User: How does a helical minibinder grip a surface where nonpolar side chains lie among charged ones? My target is a rhodanese domain-containing protein from Pradovirus.

Target: MIHDNSAIHDARLSEIAAMLKEQGFKNVGIFKSGSAYYGRENPPDYDIVVRLLNCNLSNWIGLMKDLGWSDCAEDAGCIPIGGDGRTPGYGQVWCSVRKDDVNIIATTEDVWFYREQAATELVRKFASEEGEPLPKEEVIELFRLVRDGKEAG

Starting binder: MKKFEDEEELKKFIKKVLKEFAEEIEEEEEDEESFESIKKSIKEHVKAVYRLFKKLAKFMGKEELEEYIKRFLKVVSKILRRRRRRRRRR

Folding the sequences together gives this model.
């Protein structure tokens, strides 16, 4: 069964877009993603993916903490900015911050952003065609292959 | 880095790869109905994200994007075949 969460999801997206504009960000890319977008009933949160230009993700997390957002939660595939503190900061291209029922996934990389959007739209289309969300392992496989360019294993 | 020159070149490449993929699928599918169904669905998935391929073309080299599009088609095909097998067992 596919649930239409767009009313709430769009409201959250509009709030985030307004906040980003208030903070002085320009030419922000933004789209809806996550289980709410794929049609899950009673989604635990609403994912918003943003592309930030001329921005450092460390400074972004600092700004968001000052605004009351918690830093990256323990999400699959999420690596905090600067890595694990033992590895130089290479390879970190996105981060996650959360507040209330919103999860903002931010990147400074155009290629990652559009690959993430392609994977998102593919998952949503599969769910729509089947009349139910994809199993989680297929969603993970799809994102690893389409977004990251890696075999699922 | 060499990039796709325009949208027409990108469309030609996608059509070429879709044709090559259709030949591969035809060899693997047992009947014409299954083959045509999967072929149609693959085209619909490409159509749904075509705008994003155009966006990527502005940032990725031509060879890199070609490889990405081929991987996209393989993933779509793999998932479609897996779901069809599951439905037949119901």
């Amino acid at each position: 069964m596919i649930h239409d969460n767009s009313a709430i999801h769009d409201a959250r997206l509009s709030e985030i877009a307004a906040m980003l504009k208030e903070q002085g960000f320009k030419n922000v890319g933004i789209f809806k993603s996550g289980s709410a977008y794929y049609g899950r009933e009673n989604p635990p949160d609403y994912d918003i993916v943003v592309r930030l230009l001329n921005c450092n993700l460390s400074n972004w997390i600092g700004l968001m903490k000052d605004l009351g957002w918690s830093d990256c939660a323990e999400d699959a595939g999420c690596i905090p900015i600067g890595g694990d503190g033992r590895t130089p900061g290479y390879g970190q291209v996105w981060c996650s911050v959360r507040k209330d029922d919103v999860n903002i996934i931010a990147t400074t990389e155009d290629v990652w952003f559009y690959r993430e959007q392609a994977a998102t739209e593919l998952v949503r289309k599969f769910a729509s065609e089947e009349g139910e969300p994809l199993p989680k392992e297929e969603v993970i496989e799809l994102f690893r292959l389409v977004r990251d360019g890696k075999e699922a294993g | 880095m060499k990039k796709f020159e325009d949208e027409e070149e990108l469309k030609k490449f996608i059509k070429k790869v879709l044709k090559e993929f259709a030949e591969e699928i035809e060899e693997e599918e047992e009947d014409e109905e299954s083959f045509e169904s999967i072929k149609k669905s693959i085209k619909e998935h490409v159509k749904a994200v075509y705008r994003l391929f155009k966006k990527l073309a502005k940032f990725m080299g031509k060879e890199e994007l070609e490889e990405y599009i081929k991987r996209f088609l393989k993933v779509v095909s793999k998932i479609l075949r897996r779901r069809r097998r599951r439905r037949r067992r119901r």

Model: It has to cover the nonpolar parts while leaving nearby charges with water or a partner. The binder lays its second and third helices across target Tyr114, Leu122, Phe126, Leu145 and Val146, which are flanked by Arg115 and several glutamates. All structures and binding effects here are computed, not measured.

User: Is binding lost with Y68F, in the binder's third helix?

Model: No, it's predicted to improve. Tyr68 packs against target Arg115 and Val146 and hydrogen-bonds to the Val146 backbone. Phenylalanine keeps the packing without the bond, so the hydroxyl may not repay the cost of leaving water. Y68F joins the baseline, the best design so far.

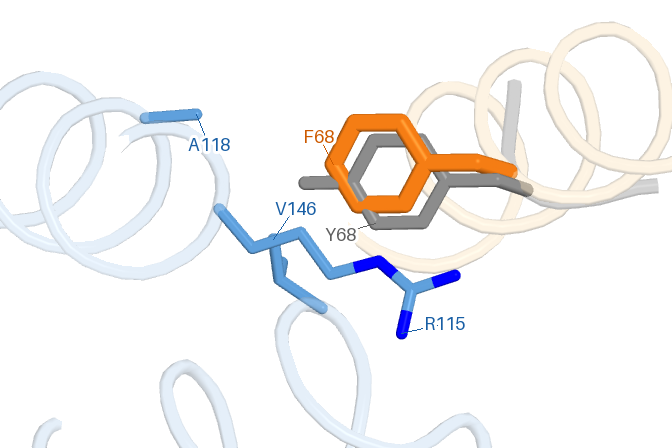
Y68F beside target Arg115, Ala118 and Val146, with the old side chain gray, the new one orange and target residues blue. These views use one predicted model apiece and draw its polar contacts as dashes; the text counts only contacts that most of the models share.

User: Is the H45W variant, changed in the second helix, a stronger binder than the baseline or a weaker one?

Model: A much weaker one, by prediction. Both rings lie against target Leu122, Lys125 and Phe126, but tryptophan lacks histidine's hydrogen bond to Glu129. Binder Ala48 also loses touch with target Lys125, hinting that the larger ring fits poorly.

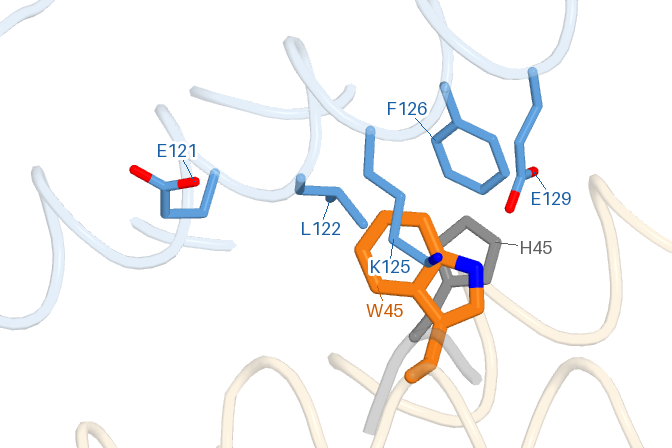
H45W with target Leu122, Lys125, Phe126 and Glu129.

User: Is L56A, in the same helix, likely to harm binding?

Model: Yes, likely very harmful. Leu56 nestles against target Val111, Tyr114 and Arg115, whereas alanine only grazes Tyr114. Shortening the side chain probably leaves a nonpolar hollow unfilled.

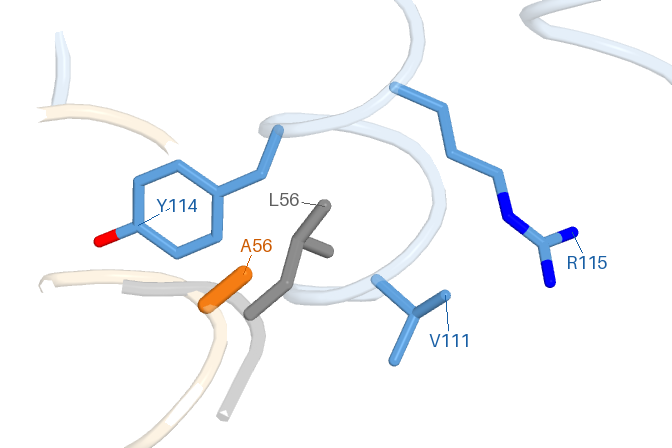
L56A with target Val111, Tyr114 and Arg115.

User: Is binding lost with K78M, in the third helix?

Model: No, the prediction is a gain. Lys78 forms a salt bridge with target Glu141, while methionine rests on Leu145 instead. Binder Phe68 and Phe72 also reach target Ala118. Covering nonpolar surface may be worth more than an ion pair competing with water. The mutation is kept, even though binder His45 loses its bond to target Glu129, so that bond alone seems unlikely to explain H45W.

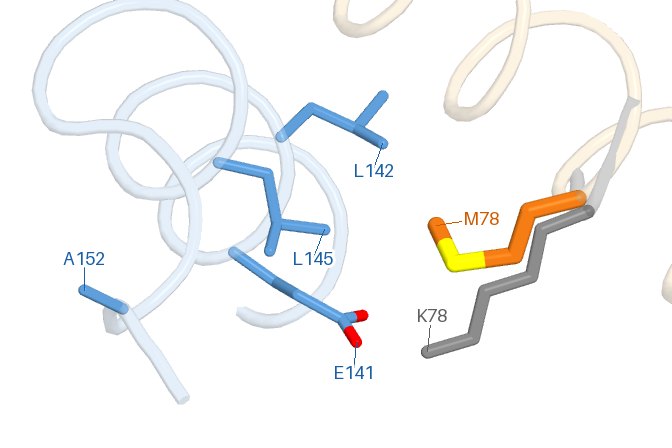
K78M with target Glu141, Leu142 and Leu145.

User: Does F68L make a stronger binder or a weaker one?

Model: Neither; it's predicted to bind equivalently. Leucine stays against target Arg115 but gives up phenylalanine's contacts with Ala118 and Val146. Binder Phe72 picks up Val146, which may compensate. The baseline retains Phe68.

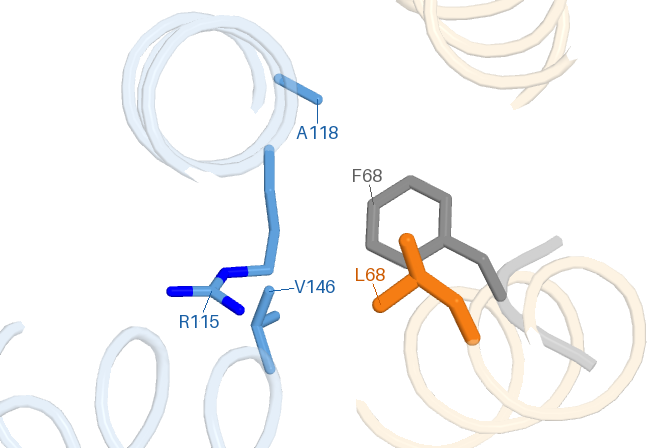
F68L with target Arg115, Ala118 and Val146.

User: Is L56F likely to be harmful?

Model: Yes, a large loss is expected. The ring touches target Tyr114 and Arg115 but misses Val111, which leucine reaches. With both a smaller and a larger residue faring badly, this spot appears to select for shape.

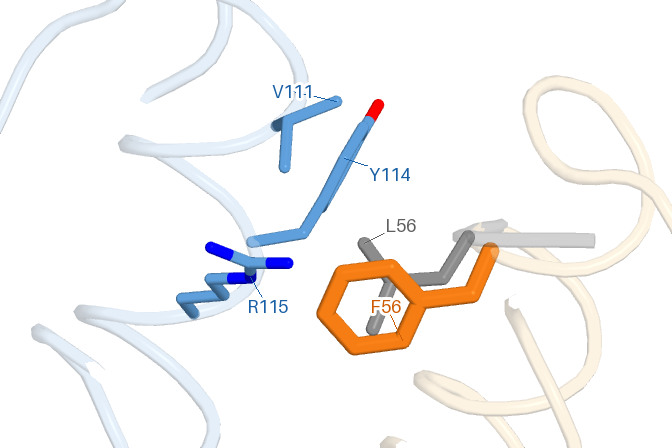
L56F with target Val111, Tyr114 and Arg115.

User: Is binding lost with L52Y, a helical turn earlier?

Model: No, it's preserved in the model. Tyrosine keeps leucine's contacts with target Gln117 and Ala118 and extends to Glu121. Meanwhile binder Val75 slips off target Leu122 and Val146, so gains and losses may cancel. The baseline is unchanged.

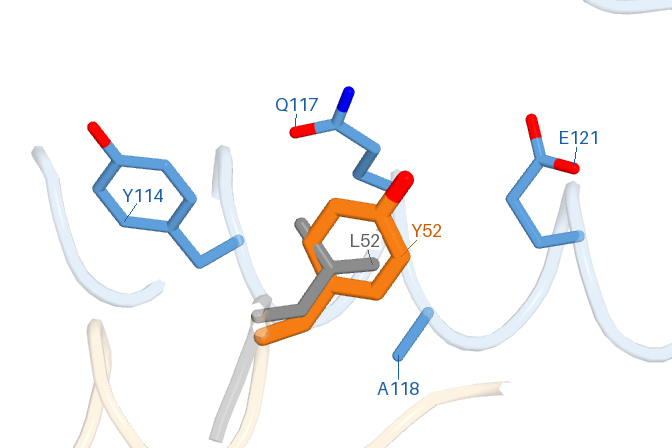
L52Y with target Gln117, Ala118 and Glu121.

User: Which describes L52V/K55Q, both in the second helix: stronger or weaker?

Model: Stronger, as computed, and both mutations carry forward. Val52 holds leucine's contacts with target Gln117 and Ala118 and adds Tyr114. Gln55 lies against Tyr114 as lysine does, but its amide also hydrogen-bonds to it. A closer fit around that tyrosine is a plausible cause, though neither mutation can be credited alone.

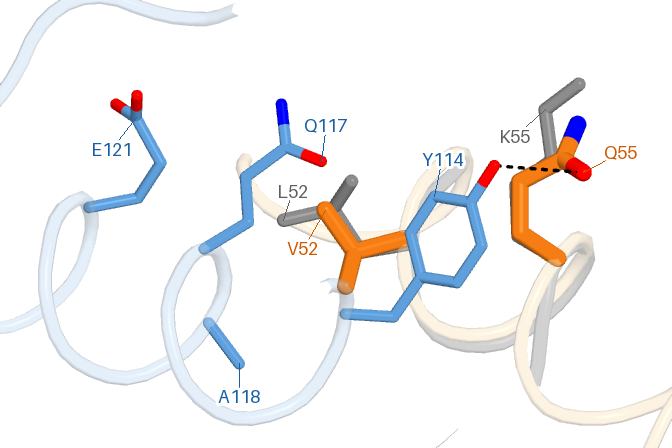
L52V/K55Q with target Tyr114, Gln117, Ala118 and Glu121.

User: Is F68W likely to hurt binding?

Model: Yes, likely harmful. Tryptophan retains the packing on target Arg115, Ala118 and Val146 and bonds to the Val146 backbone, while binder Arg71 loses its own bond there. Like tyrosine, it offers that backbone a hydrogen bond yet falls behind phenylalanine, suggesting that a plain nonpolar group suits this position better.

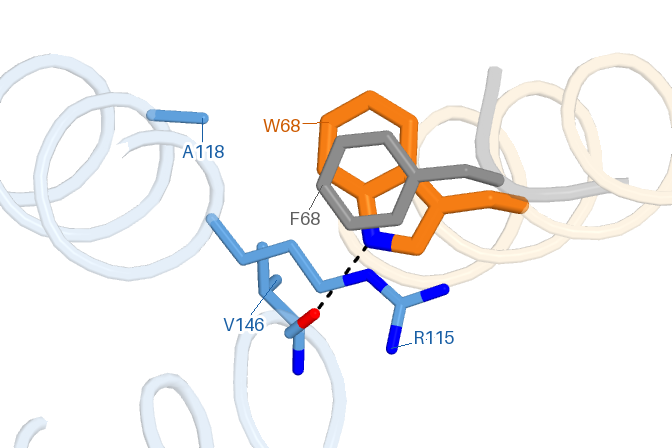
F68W with target Arg115, Ala118 and Val146.

User: Is binding lost with R83A, late in the third helix?

Model: No, it's predicted to hold steady. Arg83 packs on target Phe126 and Glu130, bonding to the former's backbone and forming a salt bridge with the latter. Alanine keeps only the Phe126 packing, but binder Arg87 takes over the salt bridge, perhaps cushioning the change. Arg83 stays.

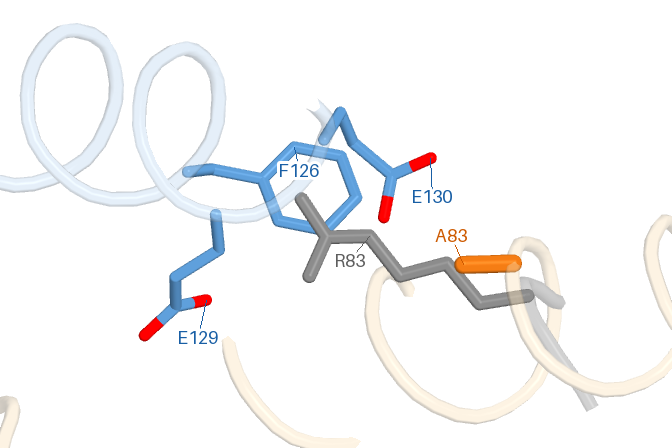
R83A with target Phe126, Glu129 and Glu130.

User: Is L56I/R71F, with a mutation in each interface helix, stronger or weaker than the baseline?

Model: Far weaker, according to the prediction. Ile56 keeps target Tyr114 but loses Val111. Phe71 rests on target Leu145, removing arginine's like-charge approach to Arg115 but also its contact with Gly149 and its bonds to the Leu145 and Val146 backbone. Either mutation could be responsible, although losing Val111 echoes the other replacements of Leu56.

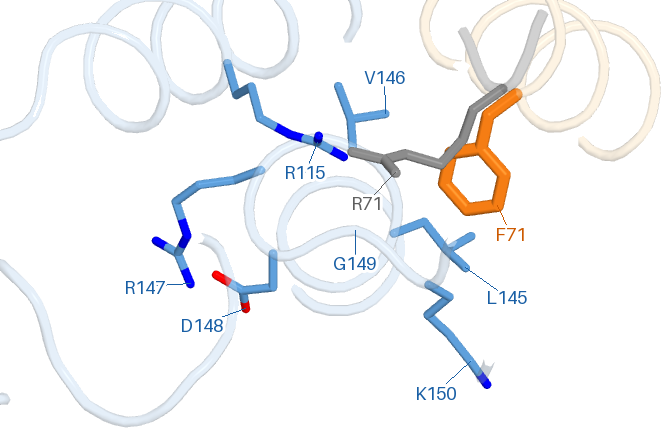
The R71F mutation of this pair, with target Arg115, Leu145, Val146 and Gly149.

User: Is V75L, in the third helix, likely to be harmful?

Model: Yes, likely severely so. Val75 fits among target Leu122, Leu145 and Val146. Leucine keeps Leu145 and reaches Leu142 but loses the others. Binder Arg71 also loses its backbone bonds, and binder Met78 leaves target Leu145, as though the longer side chain props the helix away.

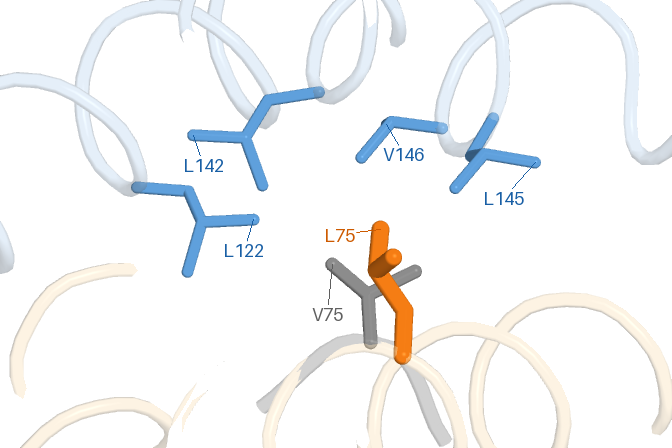
V75L with target Leu122, Leu142, Leu145 and Val146.

User: Is binding lost with R83Y?

Model: No, modelled binding is about the same. Tyrosine still packs on target Phe126 and Glu130, and trades arginine's salt bridge and backbone bond for a hydrogen bond to Glu138. Binder Arg86 and Arg87 pair with target Glu138 and Glu130, so neighbors may again be compensating. The baseline stands.

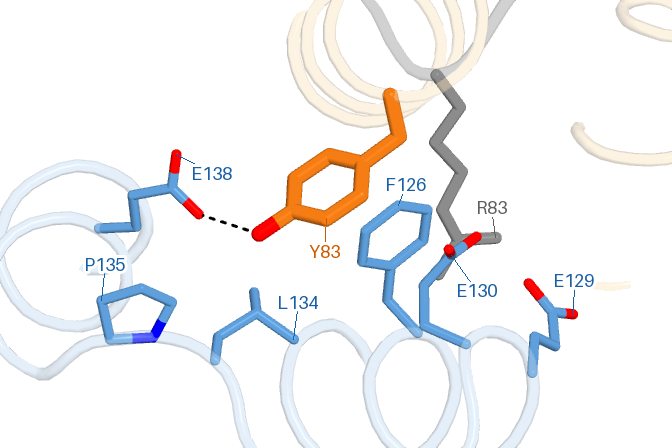
R83Y with target Phe126, Glu130 and Glu138.

User: Does F68K give a stronger binder or a weaker one?

Model: A far weaker one is predicted, and the binder shifts on the target. Phenylalanine's packing on target Arg115 and Ala118 disappears. Lysine still touches Val146 and bonds to the Leu145 and Asp148 backbone, but it brings a positive charge close to Arg115. Repulsion and lost nonpolar cover probably both contribute.

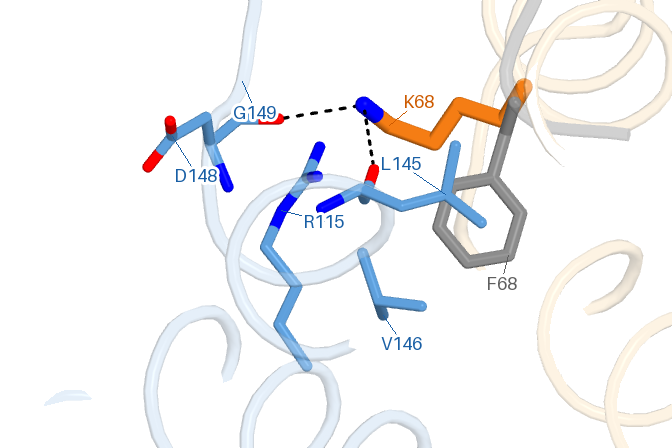
F68K with target Arg115, Leu145, Val146 and Asp148, the old binder laid onto the new pose.

User: Is F59Y/R71V, changing the second and third helices, likely to be harmful?

Model: No, likely neutral, and it isn't adopted. Tyr59 keeps phenylalanine's packing on target Asp110 and Tyr114 and adds a hydrogen bond to target Arg51. Val71 just brushes target Leu145, shedding both arginine's backbone bonds and its proximity to Arg115. These effects may offset each other, but the pair doesn't separate them.

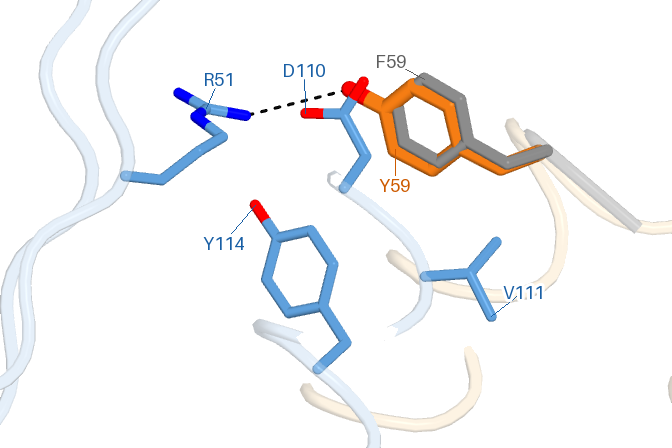
The F59Y mutation of this pair, with target Arg51, Asp110 and Tyr114.

User: Which design comes out best overall?

Model: The one carrying L52V/K55Q/Y68F/K78M. It is predicted to bind far better than the start, with a confidently modelled interface.

Final binder: MKKFEDEEELKKFIKKVLKEFAEEIEEEEEDEESFESIKKSIKEHVKAVYRVFKQLAKFMGKEELEEFIKRFLKVVSMILRRRRRRRRRR

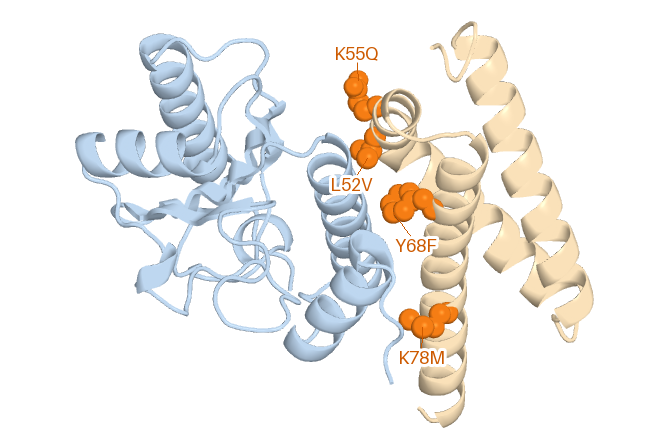
The whole final complex, with the target pale blue, the binder pale orange and side chains that differ from the start as orange spheres.

User: So what does this target want from a binder?

Model: The predictions favor closely fitted nonpolar side chains at the center. On the binder, that means Leu56 against target Val111 and Tyr114, and compact Val75 among target Leu122, Leu145 and Val146. Binder position 68 does best with phenylalanine or leucine beside target Arg115, and position 78 with methionine on target Leu145. Binder Val52 and Gln55 are favored as a pair around target Tyr114, and His45 is preferred to tryptophan beside target Lys125 and Phe126.

Binder position 83 is tolerant, and Arg71 can be replaced by valine, at least alongside F59Y. The predictions argue against resizing Leu56, enlarging Val75, or putting lysine or tryptophan at 68. An extra hydrogen bond or salt bridge is no assurance of better predicted binding here, where shape appears to matter more.